Side-chain recognition between a minibinder and a bacterial glutaredoxin

The target is a bacterial glutaredoxin, a small protein of the thioredoxin fold. Its binding site combines an exposed, largely nonpolar loop, the helix that follows, and a neighbouring patch of positive charge.

Target sequence: MSEIQQVIQETVEGNRVVLFMKGSKTFPQCGFSARAVEILKRCGTEFKDVNVLTDPQLRQGIKDFSNWPTIPQIYVDGKFIGGSDILIEMYESGELQRLLTP

Starting binder, 81 residues: MILMVVIYDEAKGDMKTYEYENKSKEELEKLKKKYVKKAKKLVKKGKLKEKSNPNGYNFFAFDEDGSAYIAIFLDDDEDDQ

Computed backbone of the complex, before any changes:
């Protein structure tokens, strides 16, 4: 396991909800990342945001970690849930809200 | 290539995202300029401030906490979805 893979593993294990994104939850730097932030805020959940633009090894590392080629990526309880499109679908169905309830 | 415009206002509980794709680069640049012009009018009224962004997108925010903003993203990165 690479150094960056270990960092990612520790991050998703140490925080119930993690969003790997472009930019921060305060100032997203991609529309898809902004959309994911919007959805999580509408669910009323606390989450840790991780800006992949600060480290190219992290940006590639998260894609390798999940075997998923795009940003953003959301993890809940250490499990990869999906990206922007999947969050939207789960939100519209109510599944995301149920998953995020403690 | 996709143009995304996000307009957020926390006090109103409102976020609107406008997505434009399947258009020429020239048309997307024209739309981008239109939204930037609208956002700059709000800057002149003192309702927003233009944020510096070395990554080449346009961000206009009310405050440093992100409580209200207009963000204009002209994205062509392969890993955006």
């Amino acid at each position: 396991m690479s150094e960056i893979q270990q960092v990612i593993q520790e991050t998703v294990e140490g925080n119930r909800v993690v969003l790997f994104m472009k930019g921060s939850k305060t100032f997203p730097q991609c529309g898809f990342s902004a959309r994911a932030v919007e959805i999580l805020k509408r669910c009323g959940t606390e989450f840790k945001d991780v800006n992949v633009l600060t480290d190219p090894q992290l940006r590639q590392g998260i894609k390798d970690f999940s075997n998923w080629p795009t940003i953003p990526q959301i993890y809940v309880d250490g499990k990869f849930i999906g990206g922007s499109d999947i969050l939207i679908e789960m939100y519209e169905s109510g599944e995301l809200q149920r998953l995020l309830t403690p | 290539m996709i143009l995304m415009v996000v307009i957020y206002d926390e006090a109103k509980g409102d976020m609107k995202t406008y997505e434009y794709e399947n258009k020429s680069k020239e048309e997307l640049e024209k739309l981008k300029k239109k939204y930037v012009k609208k956002a700059k009018k709000l800057v002149k009224k003192g309702k927003l401030k233009e944020k510096s962004n070395p990554n080449g997108y346009n961000f206009f925010a009310f405050d440093e906490d992100g409580s209200a903003y207009i963000a204009i993203f002209l994205d062509d990165d392969e890993d955006d979805q």

All structures, and the effects of all substitutions, are computed predictions and not measurements.

Initially, the binder's strands cover target F27 to F32 and reach R35 and E38 on the helix. Its acidic tail pairs with target K22, R59 and K63 and forms backbone hydrogen bonds with target I71. Each candidate is made from the baseline, the best design so far, and substituted positions always belong to the binder.

Candidate 1 changes V to S at position 6, M to A at 15, T to V at 17 and E to D at 19. The original residues respectively graze target A34, rest against E38, lie along R35 and pair with R35. Predicted binding is about the same, so the baseline stays. Positions 6 and 15 lose their contacts and the new valine only brushes target R35, but aspartate keeps the salt bridge. The lost packing seems to matter little in this pose.

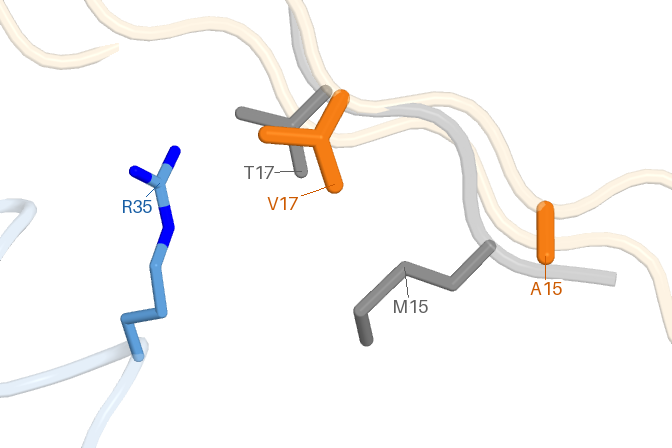
M to A at 15 and T to V at 17 near target R35, with the old binder overlaid on the new pose; old side chains are gray, new ones orange and target residues blue. Only one of the repeated predictions is pictured each time, with dashes for its possible hydrogen bonds; a bond that most other predictions lack is treated as absent in the text.

Candidate 2 substitutes E to K at position 19, K to D at 51, Y to T at 57 and Q to M at 81. The first three contact target R35, F27 and Q29 respectively, and the glutamine meets target T70, I71 and D85. This is a poorer predicted binder, with no reliable placement. Lysine may repel target R35, though any of the four substitutions could contribute.

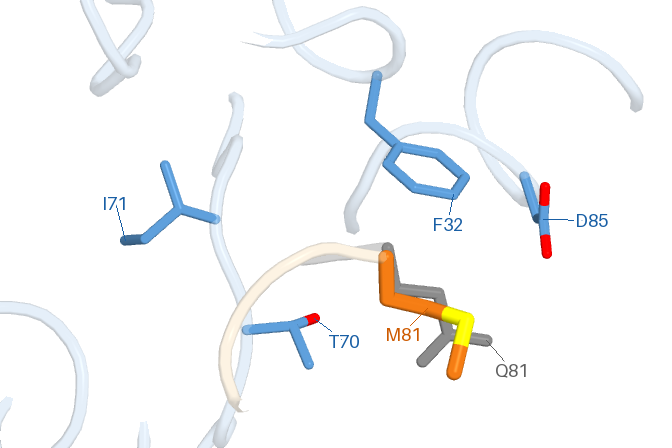
Q to M at 81, with target F32, T70, I71 and D85.

Candidate 3 changes only Y to F at position 8, where tyrosine grazes target K41. It is a better predicted binder and becomes the baseline. The ring now lies against target E38, perhaps because it is easier to bury without its hydroxyl.

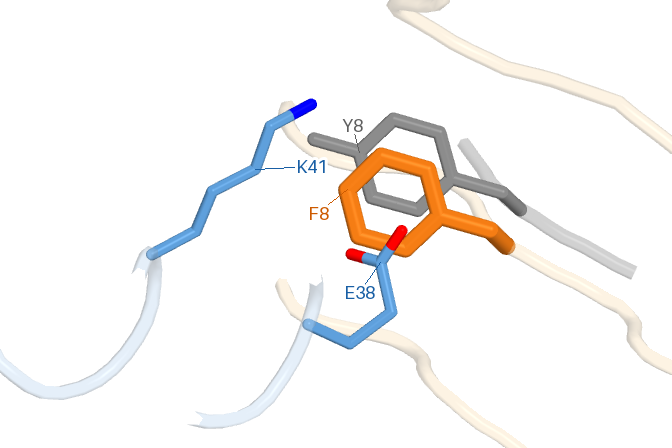
Y to F at 8, beside target E38 and K41.

Candidate 4 combines M to W at position 4, F to V at 59, D to N at 79 and D to Y at 80. The methionine covers target G31 and F32, the phenylalanine covers F27 and P28, and both aspartates pair with the basic patch. Predicted binding hardly changes, and the baseline stands. In a shifted pose, tryptophan reaches target R35, valine loses P28, and both tail positions give up their salt bridges. New packing may offset the losses.

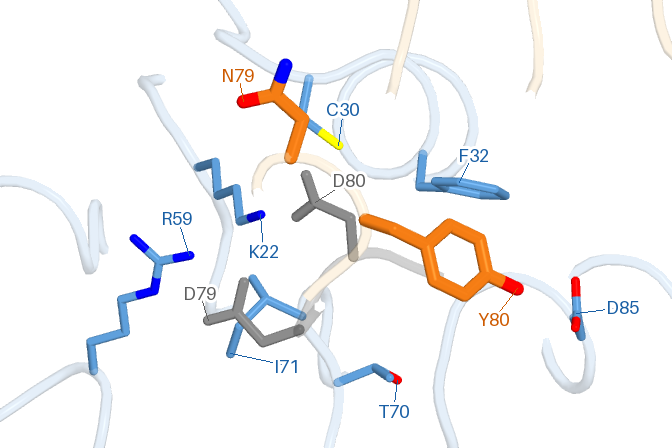
D to Y at 80 and D to N at 79, near target K22, F32, R59 and I71.

Candidate 5 changes G to F at position 13, which skims target R42, and M to Y at 15, which rests on target E38 and R42. A poorer predicted binder results. Tyrosine keeps both contacts and the backbone at 13 gains a hydrogen bond to target R42, while binder D80 loses packing against target K22. These contacts do not clearly explain the decline.

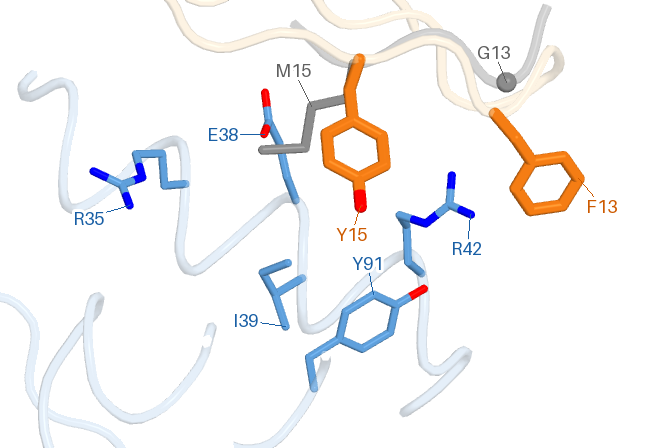
M to Y at 15 and G to F at 13, near target E38, R42 and Y91.

Candidate 6 makes one substitution, Y to F at position 69, where tyrosine hydrogen-bonds to target E38. It is a poorer predicted binder and cannot be placed with confidence. Since only the hydroxyl is removed, that bond probably helps hold this pose.

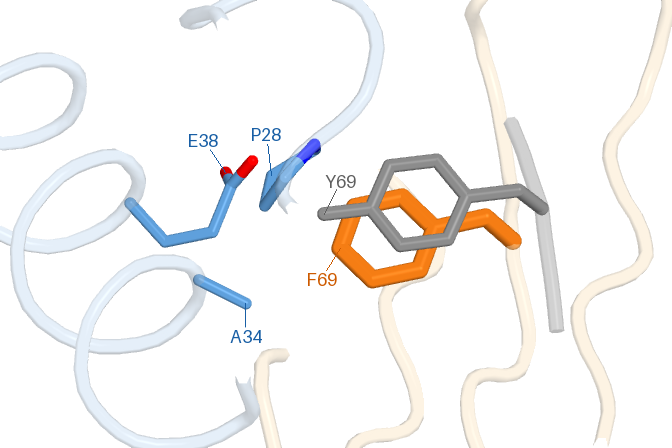
Y to F at 69, with target P28, A34 and E38.

Candidate 7 changes E to R at position 19, the partner of target R35, and A to V at 61, which has no lasting contact. The pair gives a poorer predicted binder of uncertain orientation. As in candidate 2, a positive charge replaces an acid facing arginine, so repulsion is plausible, although the valine's effect is not separated.

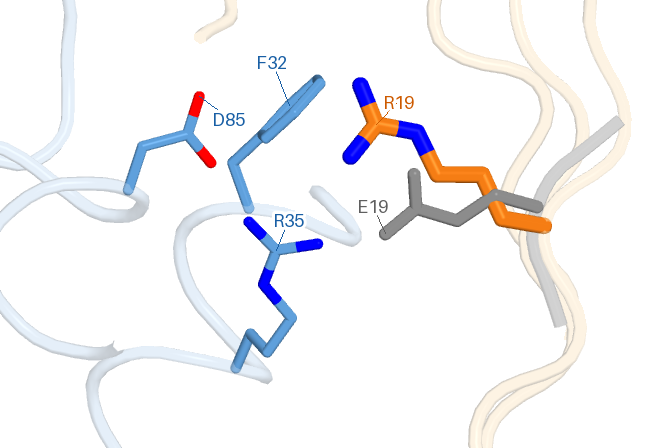
E to R at 19, with target F32, R35 and D85.

Candidate 8 substitutes D to N at position 65 and D to G at 75. The former lightly touches target T26, the latter C30 and F32. The design is a poorer predicted binder, without a dependable pose. Such light contacts explain little, but glycine might loosen the strand leading into the tail.

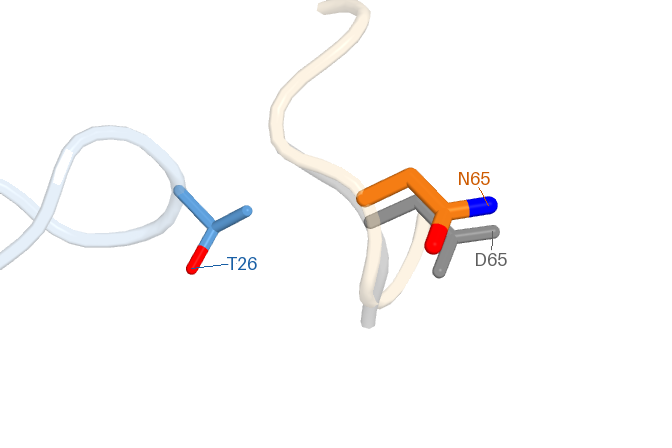
D to N at 65, beside target T26.

Candidate 9 changes F to Y at position 8, F to V at 59, D to R at 77 and Q to A at 81. In order, these contact target E38, F27 and P28, K22 and R59, and T70 and I71. It emerges as a poorer predicted binder. Tyrosine only grazes target K41, valine keeps just F27, and arginine turns to F32 and D85, while alanine makes no stable contact. Weaker anchoring of the tail is one likely cost.

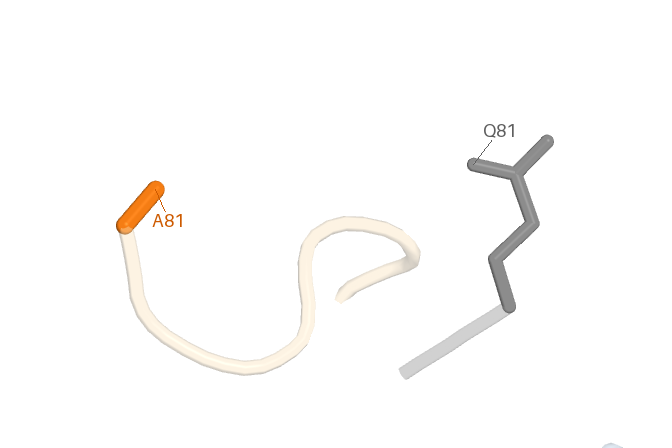
Q to A at 81, with the old binder overlaid on the new pose and no target residue near enough to draw.

Candidate 10 changes N to Q at position 58 and F to Y at 60, two third-strand residues without steady target contact. It is a far better predicted binder, and both substitutions carry forward. Glutamine merely brushes target T26 and P28, and tyrosine E38 and K41, but the pose moves. Binder M4 and V6 gain packing against target R35, and binder F8 against target R42, while binder Y57 and F59 lose loop contacts. The benefit may come from this reseating along the helix.

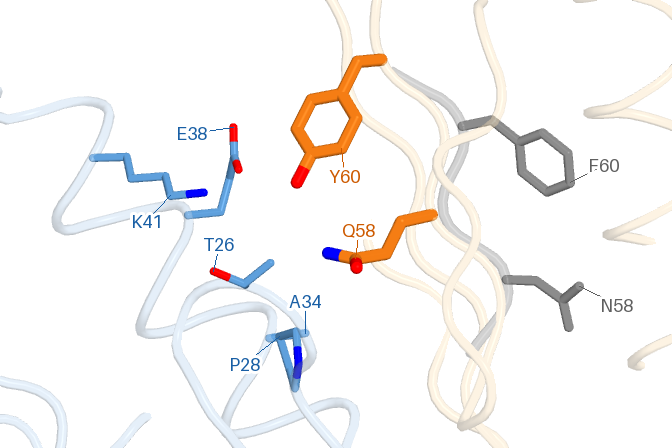
N to Q at 58 and F to Y at 60 near target T26, P28, E38 and K41, with the old binder overlaid on the new pose.

Candidate 11 combines F to Y at position 8, D to K at 14, M to F at 15 and N to Y at 55. Beforehand, position 8 meets target R42, 14 has no steady partner, 15 covers target E38, I39 and I88, and 55 meets target Q29. This better predicted binder becomes the baseline. Both tyrosines keep the existing contacts, lysine grazes target E92, and phenylalanine adds target R42 and Y91. Fuller packing between the target's helices is a reasonable explanation, though no substitution is isolated.

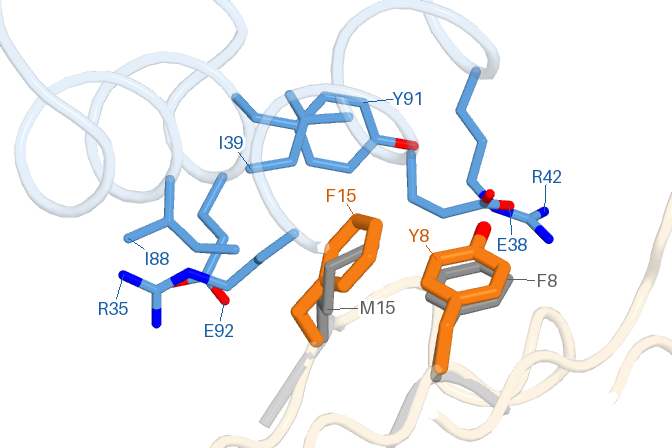
M to F at 15 and F to Y at 8, with target E38, I39, R42, I88 and Y91.

Candidate 12 changes P to L at position 54, Y to M at 55, F to Y at 73 and D to A at 75. The proline skims target F27 and the tyrosine meets Q29. The phenylalanine spans target P28 to G31 and A34, while the aspartate touches C30 and hydrogen-bonds to the G31 backbone. The result is a far poorer predicted binder. Methionine keeps its contact, but positions 54 and 75 disengage and 73 loses target P28. The missing hydrogen bond and a hydroxyl in a snug site may both hurt.

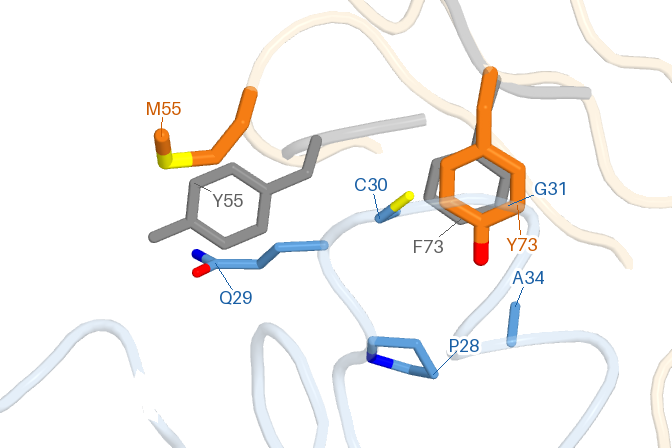
F to Y at 73 and Y to M at 55, against target P28 to G31 and A34.

Candidate 13 substitutes D to N at position 80, which sits against target K22, C30 and F32 and forms a salt bridge with the lysine. It is a comparable predicted binder and is not adopted. Asparagine hydrogen-bonds to target K22 and still touches C30 and F32, so the charge appears dispensable. Binder D75 also loses its bond to target G31, suggesting that this loss alone does not explain candidate 12.

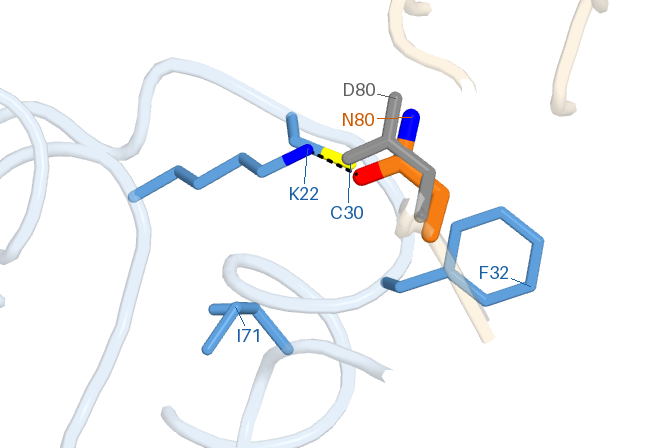
D to N at 80, with target K22, C30, F32 and I71.

Candidate 14 changes Y to F at position 69, now resting against target E38, and D to Y at 75, which engages target C30 and G31. Together they make a far poorer predicted binder. The rings still touch target E38 and C30 respectively, but the G31 hydrogen bond disappears, and binder I2 and M4 lose contacts. Extra bulk at 75 may disturb the sheet's fit.

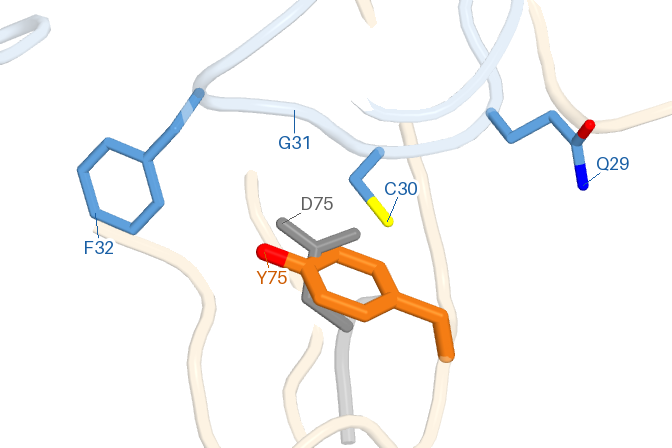
D to Y at 75, beside target Q29 to F32.

Candidate 15 carries Y to Q at position 8, K to G at 51, F to Y at 73 and D to E at 77. The old residues respectively meet target R42, the T26 backbone, the loop around C30, and K22 and R59. It is a far poorer predicted binder, and its placement is unresolved. Tyrosine at 73, shared with candidate 12, is a suspect, but the cause cannot be assigned.

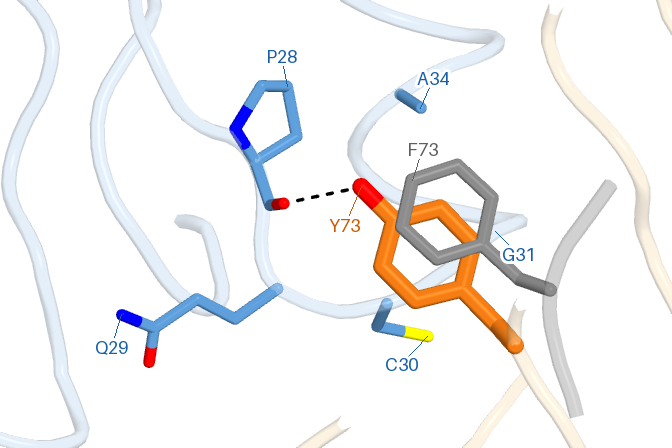
F to Y at 73, with target P28 to G31 and A34.

Candidate 16 changes Y to L at position 55, A to S at 68, Y to E at 69 and D to E at 77. The originals respectively touch target Q29, graze R42, rest on E38 and pair with K22 and R59. The combination yields a far poorer predicted binder. Positions 55 and 77 keep their partners, while serine has none. Glutamate at 69 pairs with target K41 but lies near E38, where repulsion and lost ring packing may outweigh that gain.

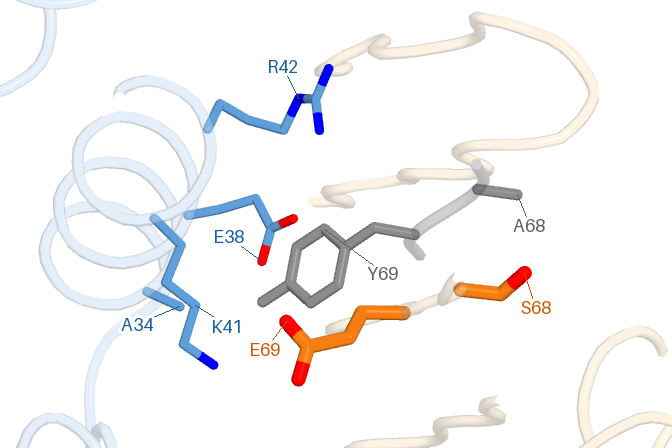
Y to E at 69 and A to S at 68, near target E38, K41 and R42.

Candidate 17 substitutes M to F at position 4, which covers target G31, F32 and R35, and Y to S at 69, beside target E38. It is a poorer predicted binder. Phenylalanine preserves the methionine's contacts, while serine hydrogen-bonds to target R42. Binder Y60 takes up target E38, perhaps without fully making up for the missing ring.

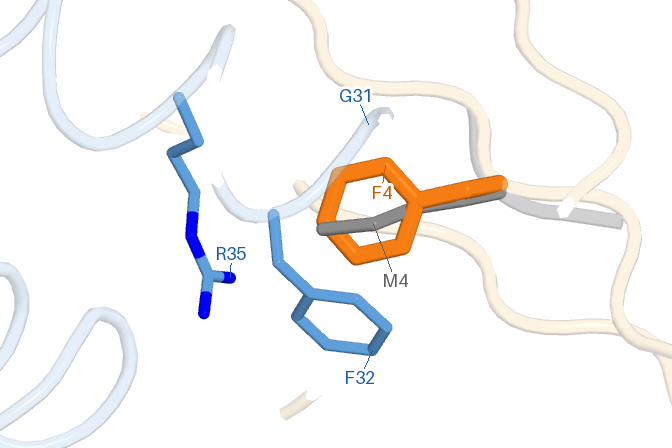
M to F at 4, with target G31, F32 and R35.

Candidate 18 changes P to Q at position 54, which brushes target F27, and Y to Q at 69, which leans on target E38. This too is a poorer predicted binder. Position 54 loses contact and 69 only grazes target R42. Despite new polar contacts elsewhere, removing the ring at 69 again seems costly, as may removing the loop's proline.

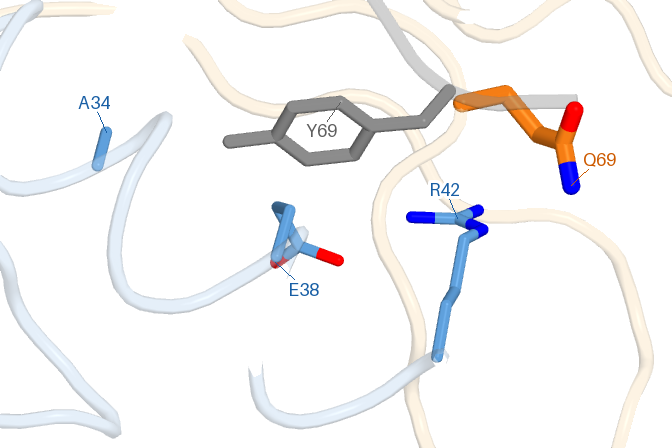
Y to Q at 69, with target A34, E38 and R42.

The best design is candidate 11, a far better predicted binder than the start. It carries D to K at position 14, M to F at 15, N to Y at 55, N to Q at 58 and F to Y at 60, with position 8 back to tyrosine.

Final sequence: MILMVVIYDEAKGKFKTYEYENKSKEELEKLKKKYVKKAKKLVKKGKLKEKSNPYGYQFYAFDEDGSAYIAIFLDDDEDDQ

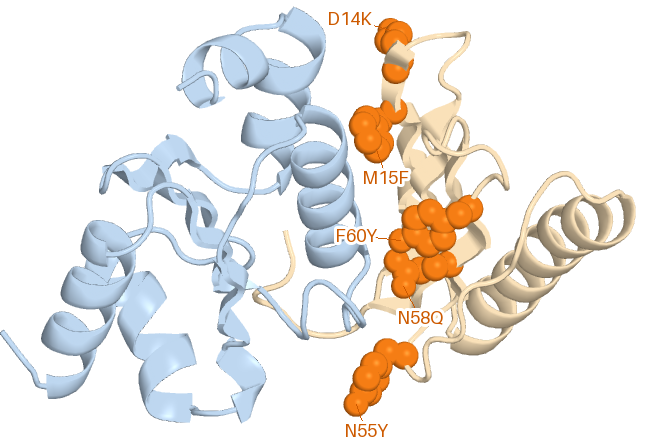
The final complex, with the target pale blue, the binder pale orange and side chains that differ from the start as orange spheres.

Against this target, the predictions favor a sheet rich in nonpolar and aromatic side chains, followed by an acidic tail. Binder F73 covers the loop around target C30, binder I2, M4 and V6 cover target F32 and R35 between them, and binder F15 reaches target I39, I88 and Y91. Tyrosines at 8, 55 and 69 lie against target R42, Q29 and E38. Binder Q58 and Y60 jointly bring the largest predicted gain despite little direct contact. In the tail, D77 and D79 pair with the basic patch, and D79 and Q81 bond to the backbone of target I71, while position 80 accepts a neutral amide.

The predictions disfavor replacing binder Y69, since every candidate that does so fares worse, including one with no other substitution. Positive charge at 19, tyrosine at 73, and replacement of binder D75, D77 or Q81 also accompany poorer predicted binding, though that evidence comes only from combined substitutions.